Biochemist: The target is a bacterial L-rhamnose mutarotase, an enzyme that interconverts the sugar's alpha and beta forms. Its sequence is: MARFGFKMQLRSEDVIEEYERLHRAVDADVLEAHTRSGISNYSIFRSGLDLFARLEADDPHASIAKLKSEPVMEGWFAKTNPLMAVDENNTPKMTEIPEIFYMA

The binder is a nanobody that starts as: QVQLQESGGGLVQAGGSLRLSCTTSGFTFNDLLVSWFRQAPGEEREFVGRIFAADGDTRYADSVKGRFTISRDNAKNTFYLQMNSLKTEDTAVYYCAATDKSNLNLYWGQGTQVTVSS

Co-folded model of the target and the binder:
């Protein structure tokens, strides 16, 4: 199991409440897709518009690719993607960040 | 402007070999992570393997370990999936997908059909 960190960004302050509301009641099918993709111990933290996430998986890049390939995730991304800041290719920003400290 | 195109699919007998290509454009090549997936009719898309362009580090699904090899060619902006010892259960549409260092979102190719006959 590897620990994996990444950051995302919300597009503006007016979407913060909706983003947080969506994550208070994530559908069981969406949660199961994360588990099926090999993802565990997944948390998202917010500071202003910045989102900081961590997860665990044996191969985090493969697990993220598998997750994004799941048909059940289409409905979830249709709700969350419009809330996100986008890169130059008009896709939500999602950038790996290094772990600088860990204590078990 | 990012694009991926798979090629090299076809009909092959069980026990045979086939090499697929994934040509990329609109990316900085050494920033890429490329993954191969496959999907048989009526089934979920299955992870096959992935490669980091920068250092060539690879990982494979257990179902293909020892039979499939992923490689890269910087000069051609191309990734390869070498498939050896093919089995009928390897029959699927094969897709390449890419992300780069600054973006973990997945960009997909159109797919290429591989059919393994007994």
């Amino acid at each position: 199991m590897a620990r994996f960190g990444f950051k995302m960004q919300l597009r503006s302050e007016d979407v913060i409440e909706e983003y947080e509301r969506l994550h208070r009641a994530v559908d069981a099918d969406v949660l199961e897709a994360h588990t099926r993709s090999g993802i565990s111990n997944y948390s998202i933290f917010r500071s202003g518009l910045d989102l900081f996430a961590r997860l665990e998986a044996d191969d985090p890049h493969a697990s993220i690719a598998k997750l994004k390939s799941e048909p059940v995730m289409e409905g979830w991304f249709a709700k969350t993607n419009p809330l996100m800041a986008v890169d130059e290719n008009n896709t939500p920003k999602m950038t790996e960040i290094p772990e600088i400290f860990y204590m078990a | 402007q990012v694009q991926l195109q798979e090629s090299g699919g076809g009909l092959v007998q069980a026990g045979g070999s086939l090499r697929l290509s994934c040509t990329t454009s609109g990316f900085t090549f050494n920033d890429l992570l490329v993954s191969w997936f496959r999907q048989a009719p009526g089934e979920e898309r299955e992870f096959v393997g992935r490669i980091f362009a920068a250092d060539g580090d690879t990982r494979y699904a257990d179902s293909v370990k020892g039979r499939f090899t992923i490689s890269r060619d910087n000069a051609k902006n191309t990734f390869y999936l070498q498939m050896n010892s093919l089995k009928t259960e390897d029959t699927a549409v094969y897709y390449c997908a890419a992300t780069d260092k600054s973006n973990l979102n997945l960009y997909w190719g159109q797919g290429t059909q591989v059919t393994v006959s007994s």

Where does it sit on the target?

Structural biologist: Across a helical face and the neighboring loops and strands. All the structures and binding outcomes here are predictions from computed complexes, not measurements. Residues are numbered sequentially along each chain, without an antibody scheme, and the baseline is the best design so far.

Biochemist: The binder's N105, in CDR3, hydrogen-bonds to the target's K68 and P92 backbone and rests against its T91. Would N105K make the binder better?

Structural biologist: Probably not; it looks far worse, so N105 stays. The mutant has no reliable modeled pose. Asparagine's short amide both donates and accepts hydrogen bonds, an arrangement lysine probably cannot reproduce, and lysine would bring a positive charge near target K68.

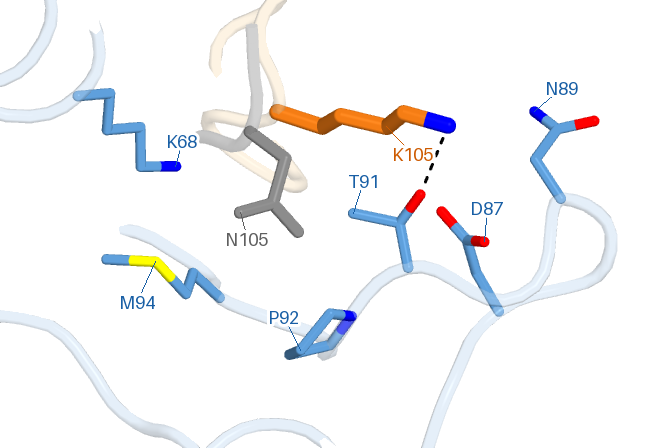
Binder mutation N105K, with the old side chain in gray, the new one in orange, and target residues including K68, T91 and P92 in blue. These views use one predicted model apiece and draw its polar contacts as dashes; the text goes by what most predictions agree on, which may be fewer bonds.

Biochemist: The binder's S35, in CDR1, grazes target A65. Its L104, in CDR3, nestles against target F4, F6 and M94 and pairs backbones with M94. Does S35D/L104I reduce the predicted affinity?

Structural biologist: Yes, predicted affinity falls sharply, and neither mutation is kept. The complex is too uncertain to read contacts from. A charge at 35 or a differently branched side chain at 104 might fit poorly, but this pair cannot separate them.

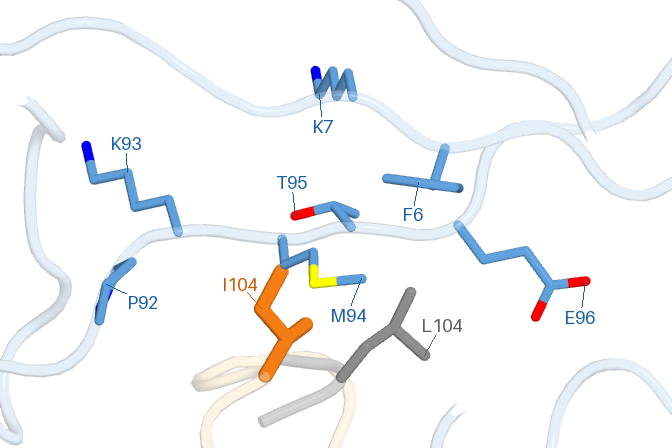
L104I, laid onto the baseline's pose, near target F6, M94, T95 and E96.

Biochemist: The binder's Y107, in CDR3, hydrogen-bonds to target T91. Tell me if Y107G compromises binding.

Structural biologist: Yes, predicted binding is compromised, so the baseline stands. No dependable pose emerges, and the hydrogen bond need not be the cause. Glycine makes the backbone more flexible, which may unsettle the loop.

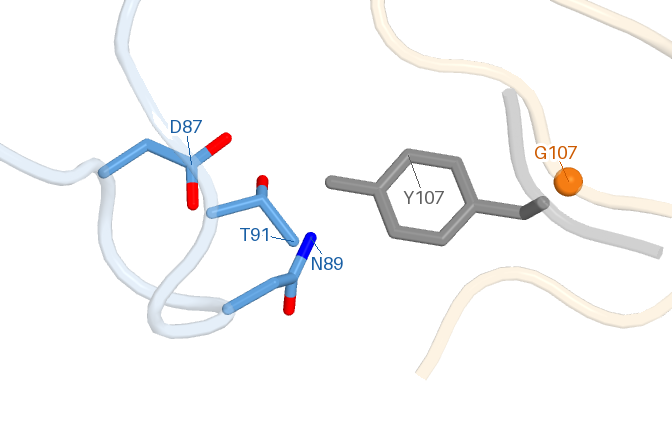
Y107G beside target D87, N89 and T91.

Biochemist: Also in CDR3, D100 has no lasting contact with the target, and K101 only brushes target E96. True or false: D100T/K101R would outperform the baseline.

Structural biologist: True, it is predicted to bind better, and it becomes the baseline. T100 still makes no consistent contact, but R101 lies along target E96, forming a salt bridge and a hydrogen bond between backbones. Arginine's broad, charged tip suits a carboxylate, though removing the neighboring aspartate may help too, so the credit belongs to the pair.

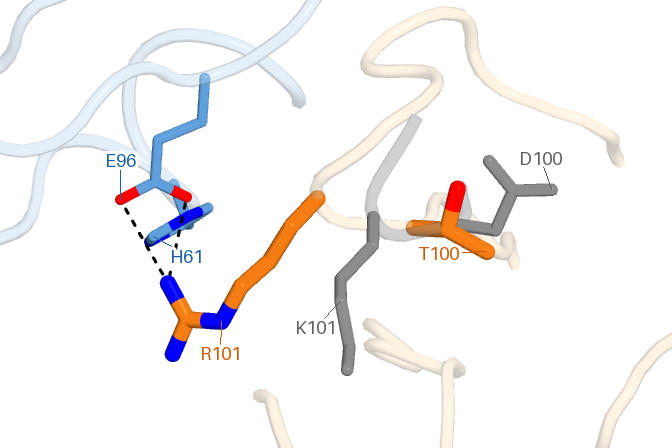
D100T/K101R with target H61 and E96.

Biochemist: The binder's T58, in CDR2, has no regular partner on the target, while L106, in CDR3, leans on target A65 and K68. Would T58A/L106F make the binder better?

Structural biologist: Probably not; it looks worse, and both are dropped. A58 remains unengaged, and F106 keeps target A65 but loses K68. The rigid ring may fit this helix poorly, although a cost from T58A cannot be excluded.

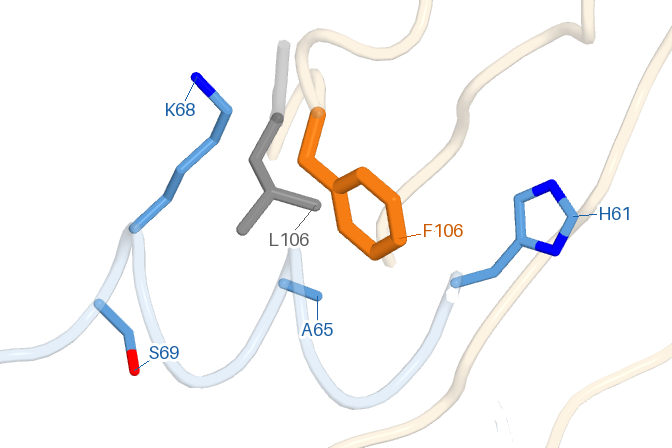
L106F near target H61, A65, K68 and S69.

Biochemist: In this baseline, the binder's L104 contacts target F4, F6, M94, T95 and E96, keeping its backbone hydrogen bond to M94. Does L104T reduce affinity?

Structural biologist: Yes, the predicted loss is large, so leucine stays. The mutant cannot be placed with confidence. Threonine is shorter, polar and branched next to the backbone, so it probably covers the target's oily phenylalanine and methionine side chains poorly.

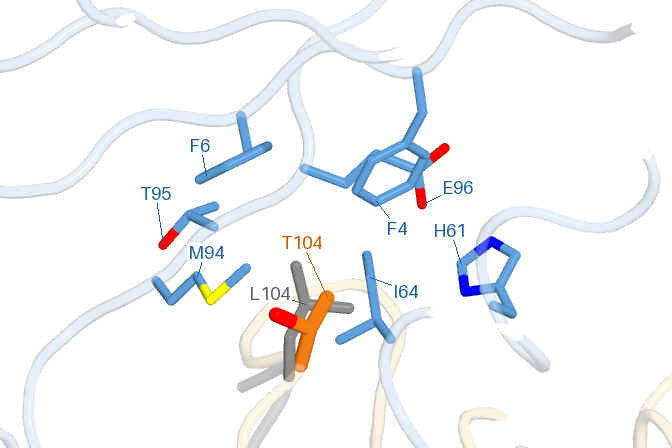
L104T among target residues including F4, F6 and M94.

Biochemist: The binder's L33, in CDR1, sits against target H61. Tell me if L33I compromises binding.

Structural biologist: It doesn't; it greatly strengthens predicted binding and joins the baseline. I33 touches the same histidine, so the contacts alone don't explain the gain. Moving the branch closer to the backbone may give a snugger fit against the ring or steady the binder's own loop.

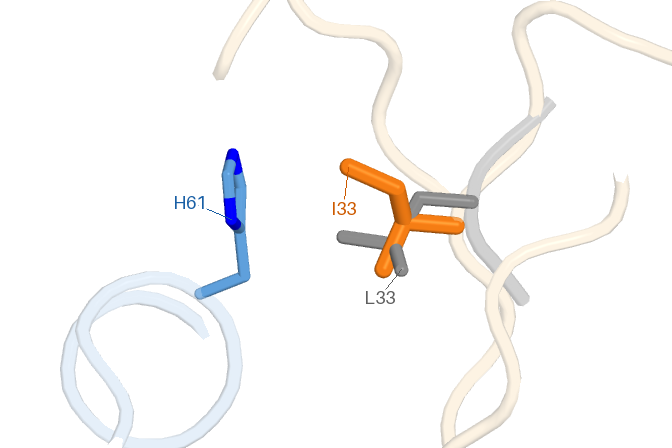
L33I next to target H61.

Biochemist: The binder's Y107 still hydrogen-bonds to target T91. True or false: Y107T would outperform the baseline.

Structural biologist: False, the two are predicted to roughly tie, and tyrosine stays. T107 has no persistent target contact. Hydrogen bonds from binder N103 to target D87 and from binder N105 to target T91 disappear, while N105 gains one to target K68. This polar edge seems able to rearrange at little cost.

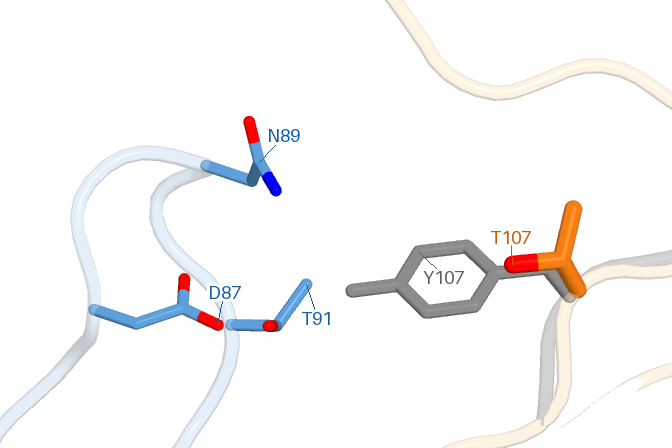
Y107T with target D87, N89 and T91.

Biochemist: The binder's I33 meets target H61, and its R101 holds target E96 through both side chain and backbone. Would I33L/R101D make the binder better?

Structural biologist: Probably not; it looks much worse, so the baseline holds. L33 still meets H61, but D101 only skims target T95 and E96. Binder F47 loses target K66, and binder N105 shifts a hydrogen bond from target T91 to K68. Both mutations plausibly hurt: one undoes a favorable change, and the other replaces a salt bridge with like charges.

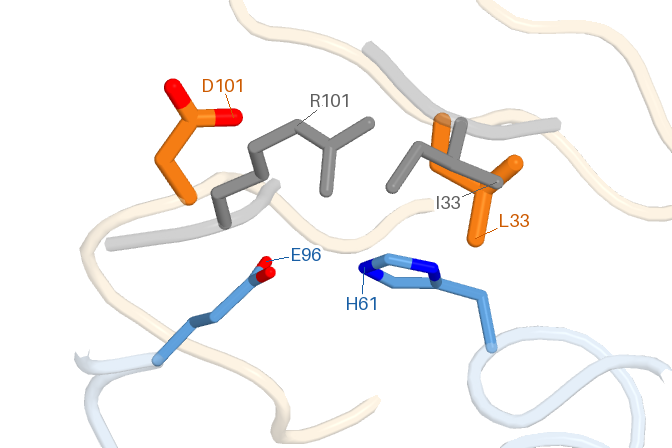
I33L/R101D with target H61 and E96.

Biochemist: The binder's L106 rests on target A65 and K68. Does L106P reduce affinity?

Structural biologist: No, it raises predicted affinity and is carried forward. P106 keeps both contacts. In the binder's framework, E44 gains salt bridges to target R36 and K66, F37 trades target S69 for A62, and F47 loses target K66. Binder N103 also loses its bond to target D87. Proline restricts the backbone, so it may hold CDR3 in a shape that seats the framework better.

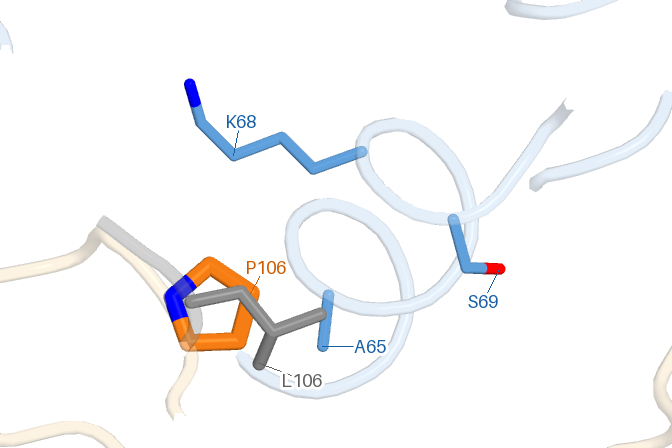
L106P beside target A65, K68 and S69.

Biochemist: The binder's S35 now lightly touches target A62, and R101 retains its salt bridge and backbone bond to target E96. Tell me if S35W/R101H compromises binding.

Structural biologist: Yes, predicted binding is severely compromised, and neither is kept. There is no trustworthy pose to inspect. Tryptophan may crowd the helix, and the shorter, mostly neutral histidine is unlikely to preserve the salt bridge, but their separate effects are unknown.

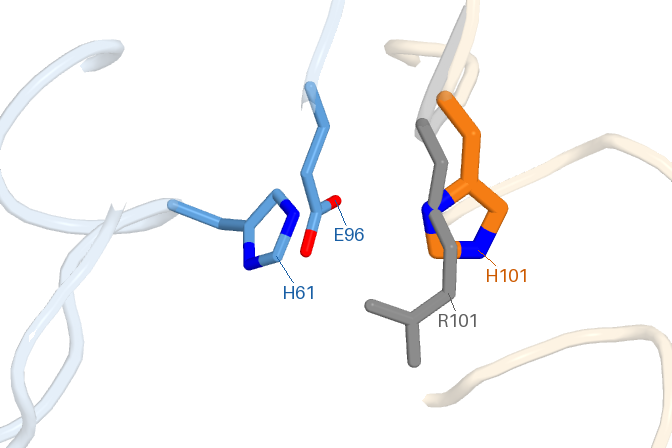
R101H near target H61 and E96.

Biochemist: Take the binder's R101 alone, with those same links to target E96. True or false: R101L would outperform the baseline.

Structural biologist: False, it is expected to underperform, so arginine stays. L101 keeps the backbone bond and packing with E96 but cannot form the salt bridge. Target H61 gains a hydrogen bond from binder T99 and loses binder F52, while binder N105 no longer rests on target T91. Despite those other shifts, the result suggests that the charge at 101 matters.

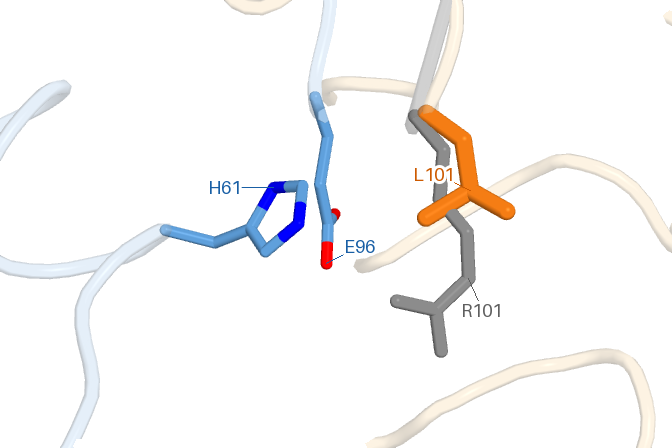
R101L near target H61 and E96.

Biochemist: The binder's P106 lies against target A65 and K68. Would P106F make the binder better?

Structural biologist: Probably not; it looks far worse, and proline stays. F106 touches target I64 and A65. Binder N103 and N105 gain hydrogen bonds to target D87 and T91, respectively, but binder E44 loses its salt bridges and F37 loses target A62. A bulky ring without proline's constraint probably disturbs the framework's seating, consistent with the earlier mutant carrying F106.

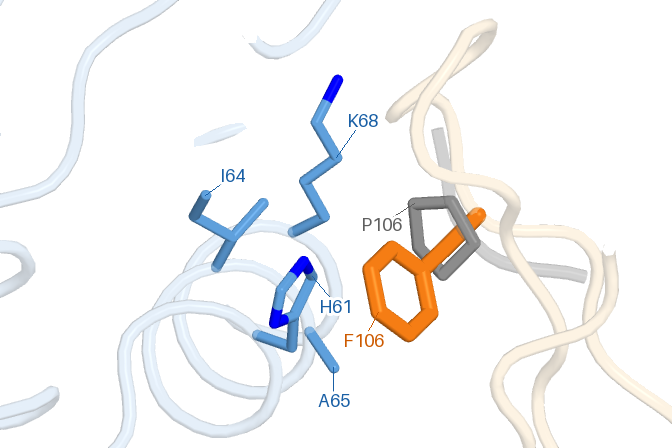
P106F with target H61, I64, A65 and K68.

Biochemist: The binder's F52, in CDR2, presses against target H61. Does F52I reduce affinity?

Structural biologist: No, predicted affinity is about unchanged, so the baseline keeps F52. I52 has no stable target contact, but binder T99 now touches and hydrogen-bonds to H61, and binder R59 forms a salt bridge with target D59. These may compensate for the missing ring.

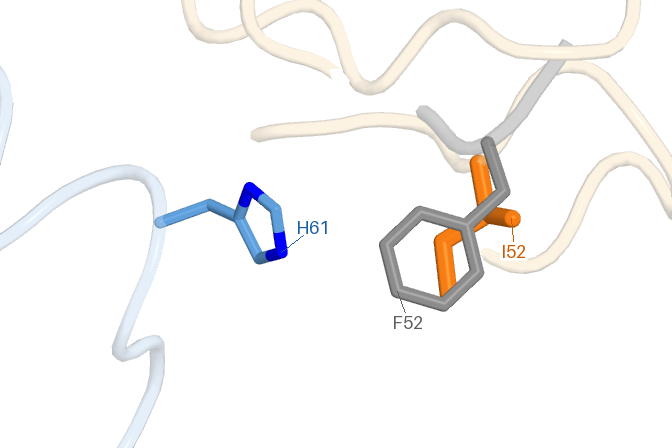
F52I next to target H61.

Biochemist: In the current baseline, the binder's Y107 hydrogen-bonds to target N89. Tell me if Y107S compromises binding.

Structural biologist: No, predicted binding is essentially intact, though without a gain tyrosine stays. S107 makes no sustained target contact. Since threonine is tolerated too, the ring and its hydrogen bond appear dispensable. Glycine's penalty, on an earlier baseline, may instead reflect flexibility.

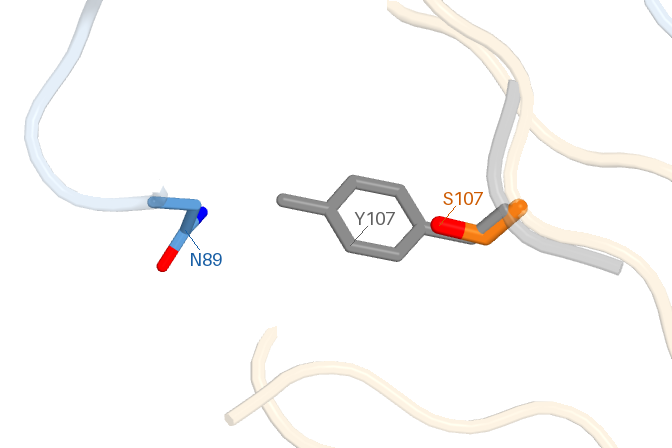
Y107S beside target N89.

Biochemist: The binder's S35 makes only glancing contact with target A62. True or false: S35D alone would outperform the baseline.

Structural biologist: False, it is predicted to underperform by a wide margin, so serine stays. D35 sits more firmly on A62, but packing is lost between binder R50 and target D59, binder F52 and target H61, and binder R59 and target D58. Partly burying a charge probably disrupts this region. S35D might therefore account for the S35D/L104I result, leaving isoleucine's effect unresolved.

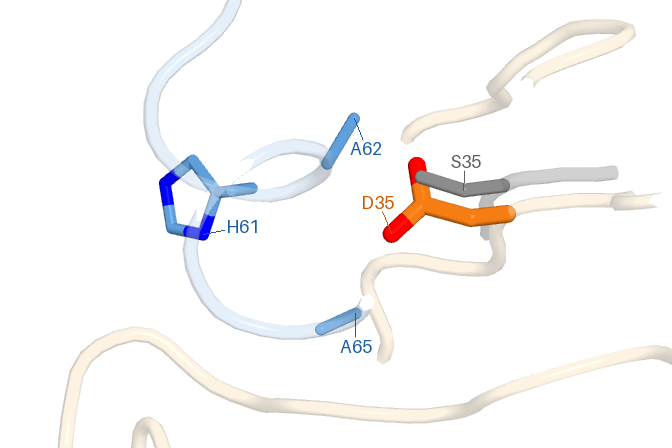
S35D near target H61, A62 and A65.

Biochemist: Which design ranks best overall?

Structural biologist: The L33I/D100T/K101R/L106P mutant, which has a confidently modeled interface and is predicted to bind far better than the start. Its sequence is: QVQLQESGGGLVQAGGSLRLSCTTSGFTFNDLIVSWFRQAPGEEREFVGRIFAADGDTRYADSVKGRFTISRDNAKNTFYLQMNSLKTEDTAVYYCAATTRSNLNPYWGQGTQVTVSS

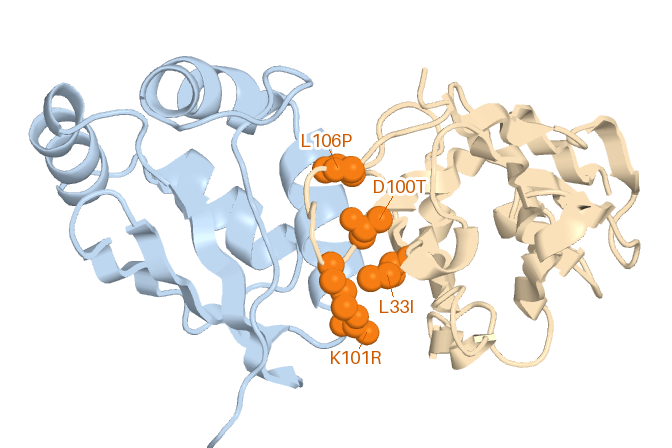
The whole final complex, with the target in pale blue, the binder in pale orange, and the side chains of L33I/D100T/K101R/L106P as orange spheres.

Biochemist: So what does this target want from a binder?

Structural biologist: In the binder's CDR3, the predictions favor arginine at 101 to pair with target E96, leucine at 104 to cover target F4, F6 and M94, asparagine at 105 to hydrogen-bond with target K68 and P92, and proline at 106 against target A65 and K68. Threonine at 100 accompanies the arginine, but its own contribution is unknown.

Along the target's helix, they favor isoleucine at binder position 33 against H61 and a small, neutral serine at 35. The binder's F37, F47 and W108 supply aromatic packing, and its E44 and R50 supply salt bridges, though no mutant tests those. Binder positions 52 and 107 are more forgiving.

The predictions disfavor aspartate at 35, loss of the positive charge at 101, a small polar residue at 104, lysine at 105, phenylalanine at 106 and glycine at 107. Bulk at 35 is also suspect, but appears only alongside another mutation.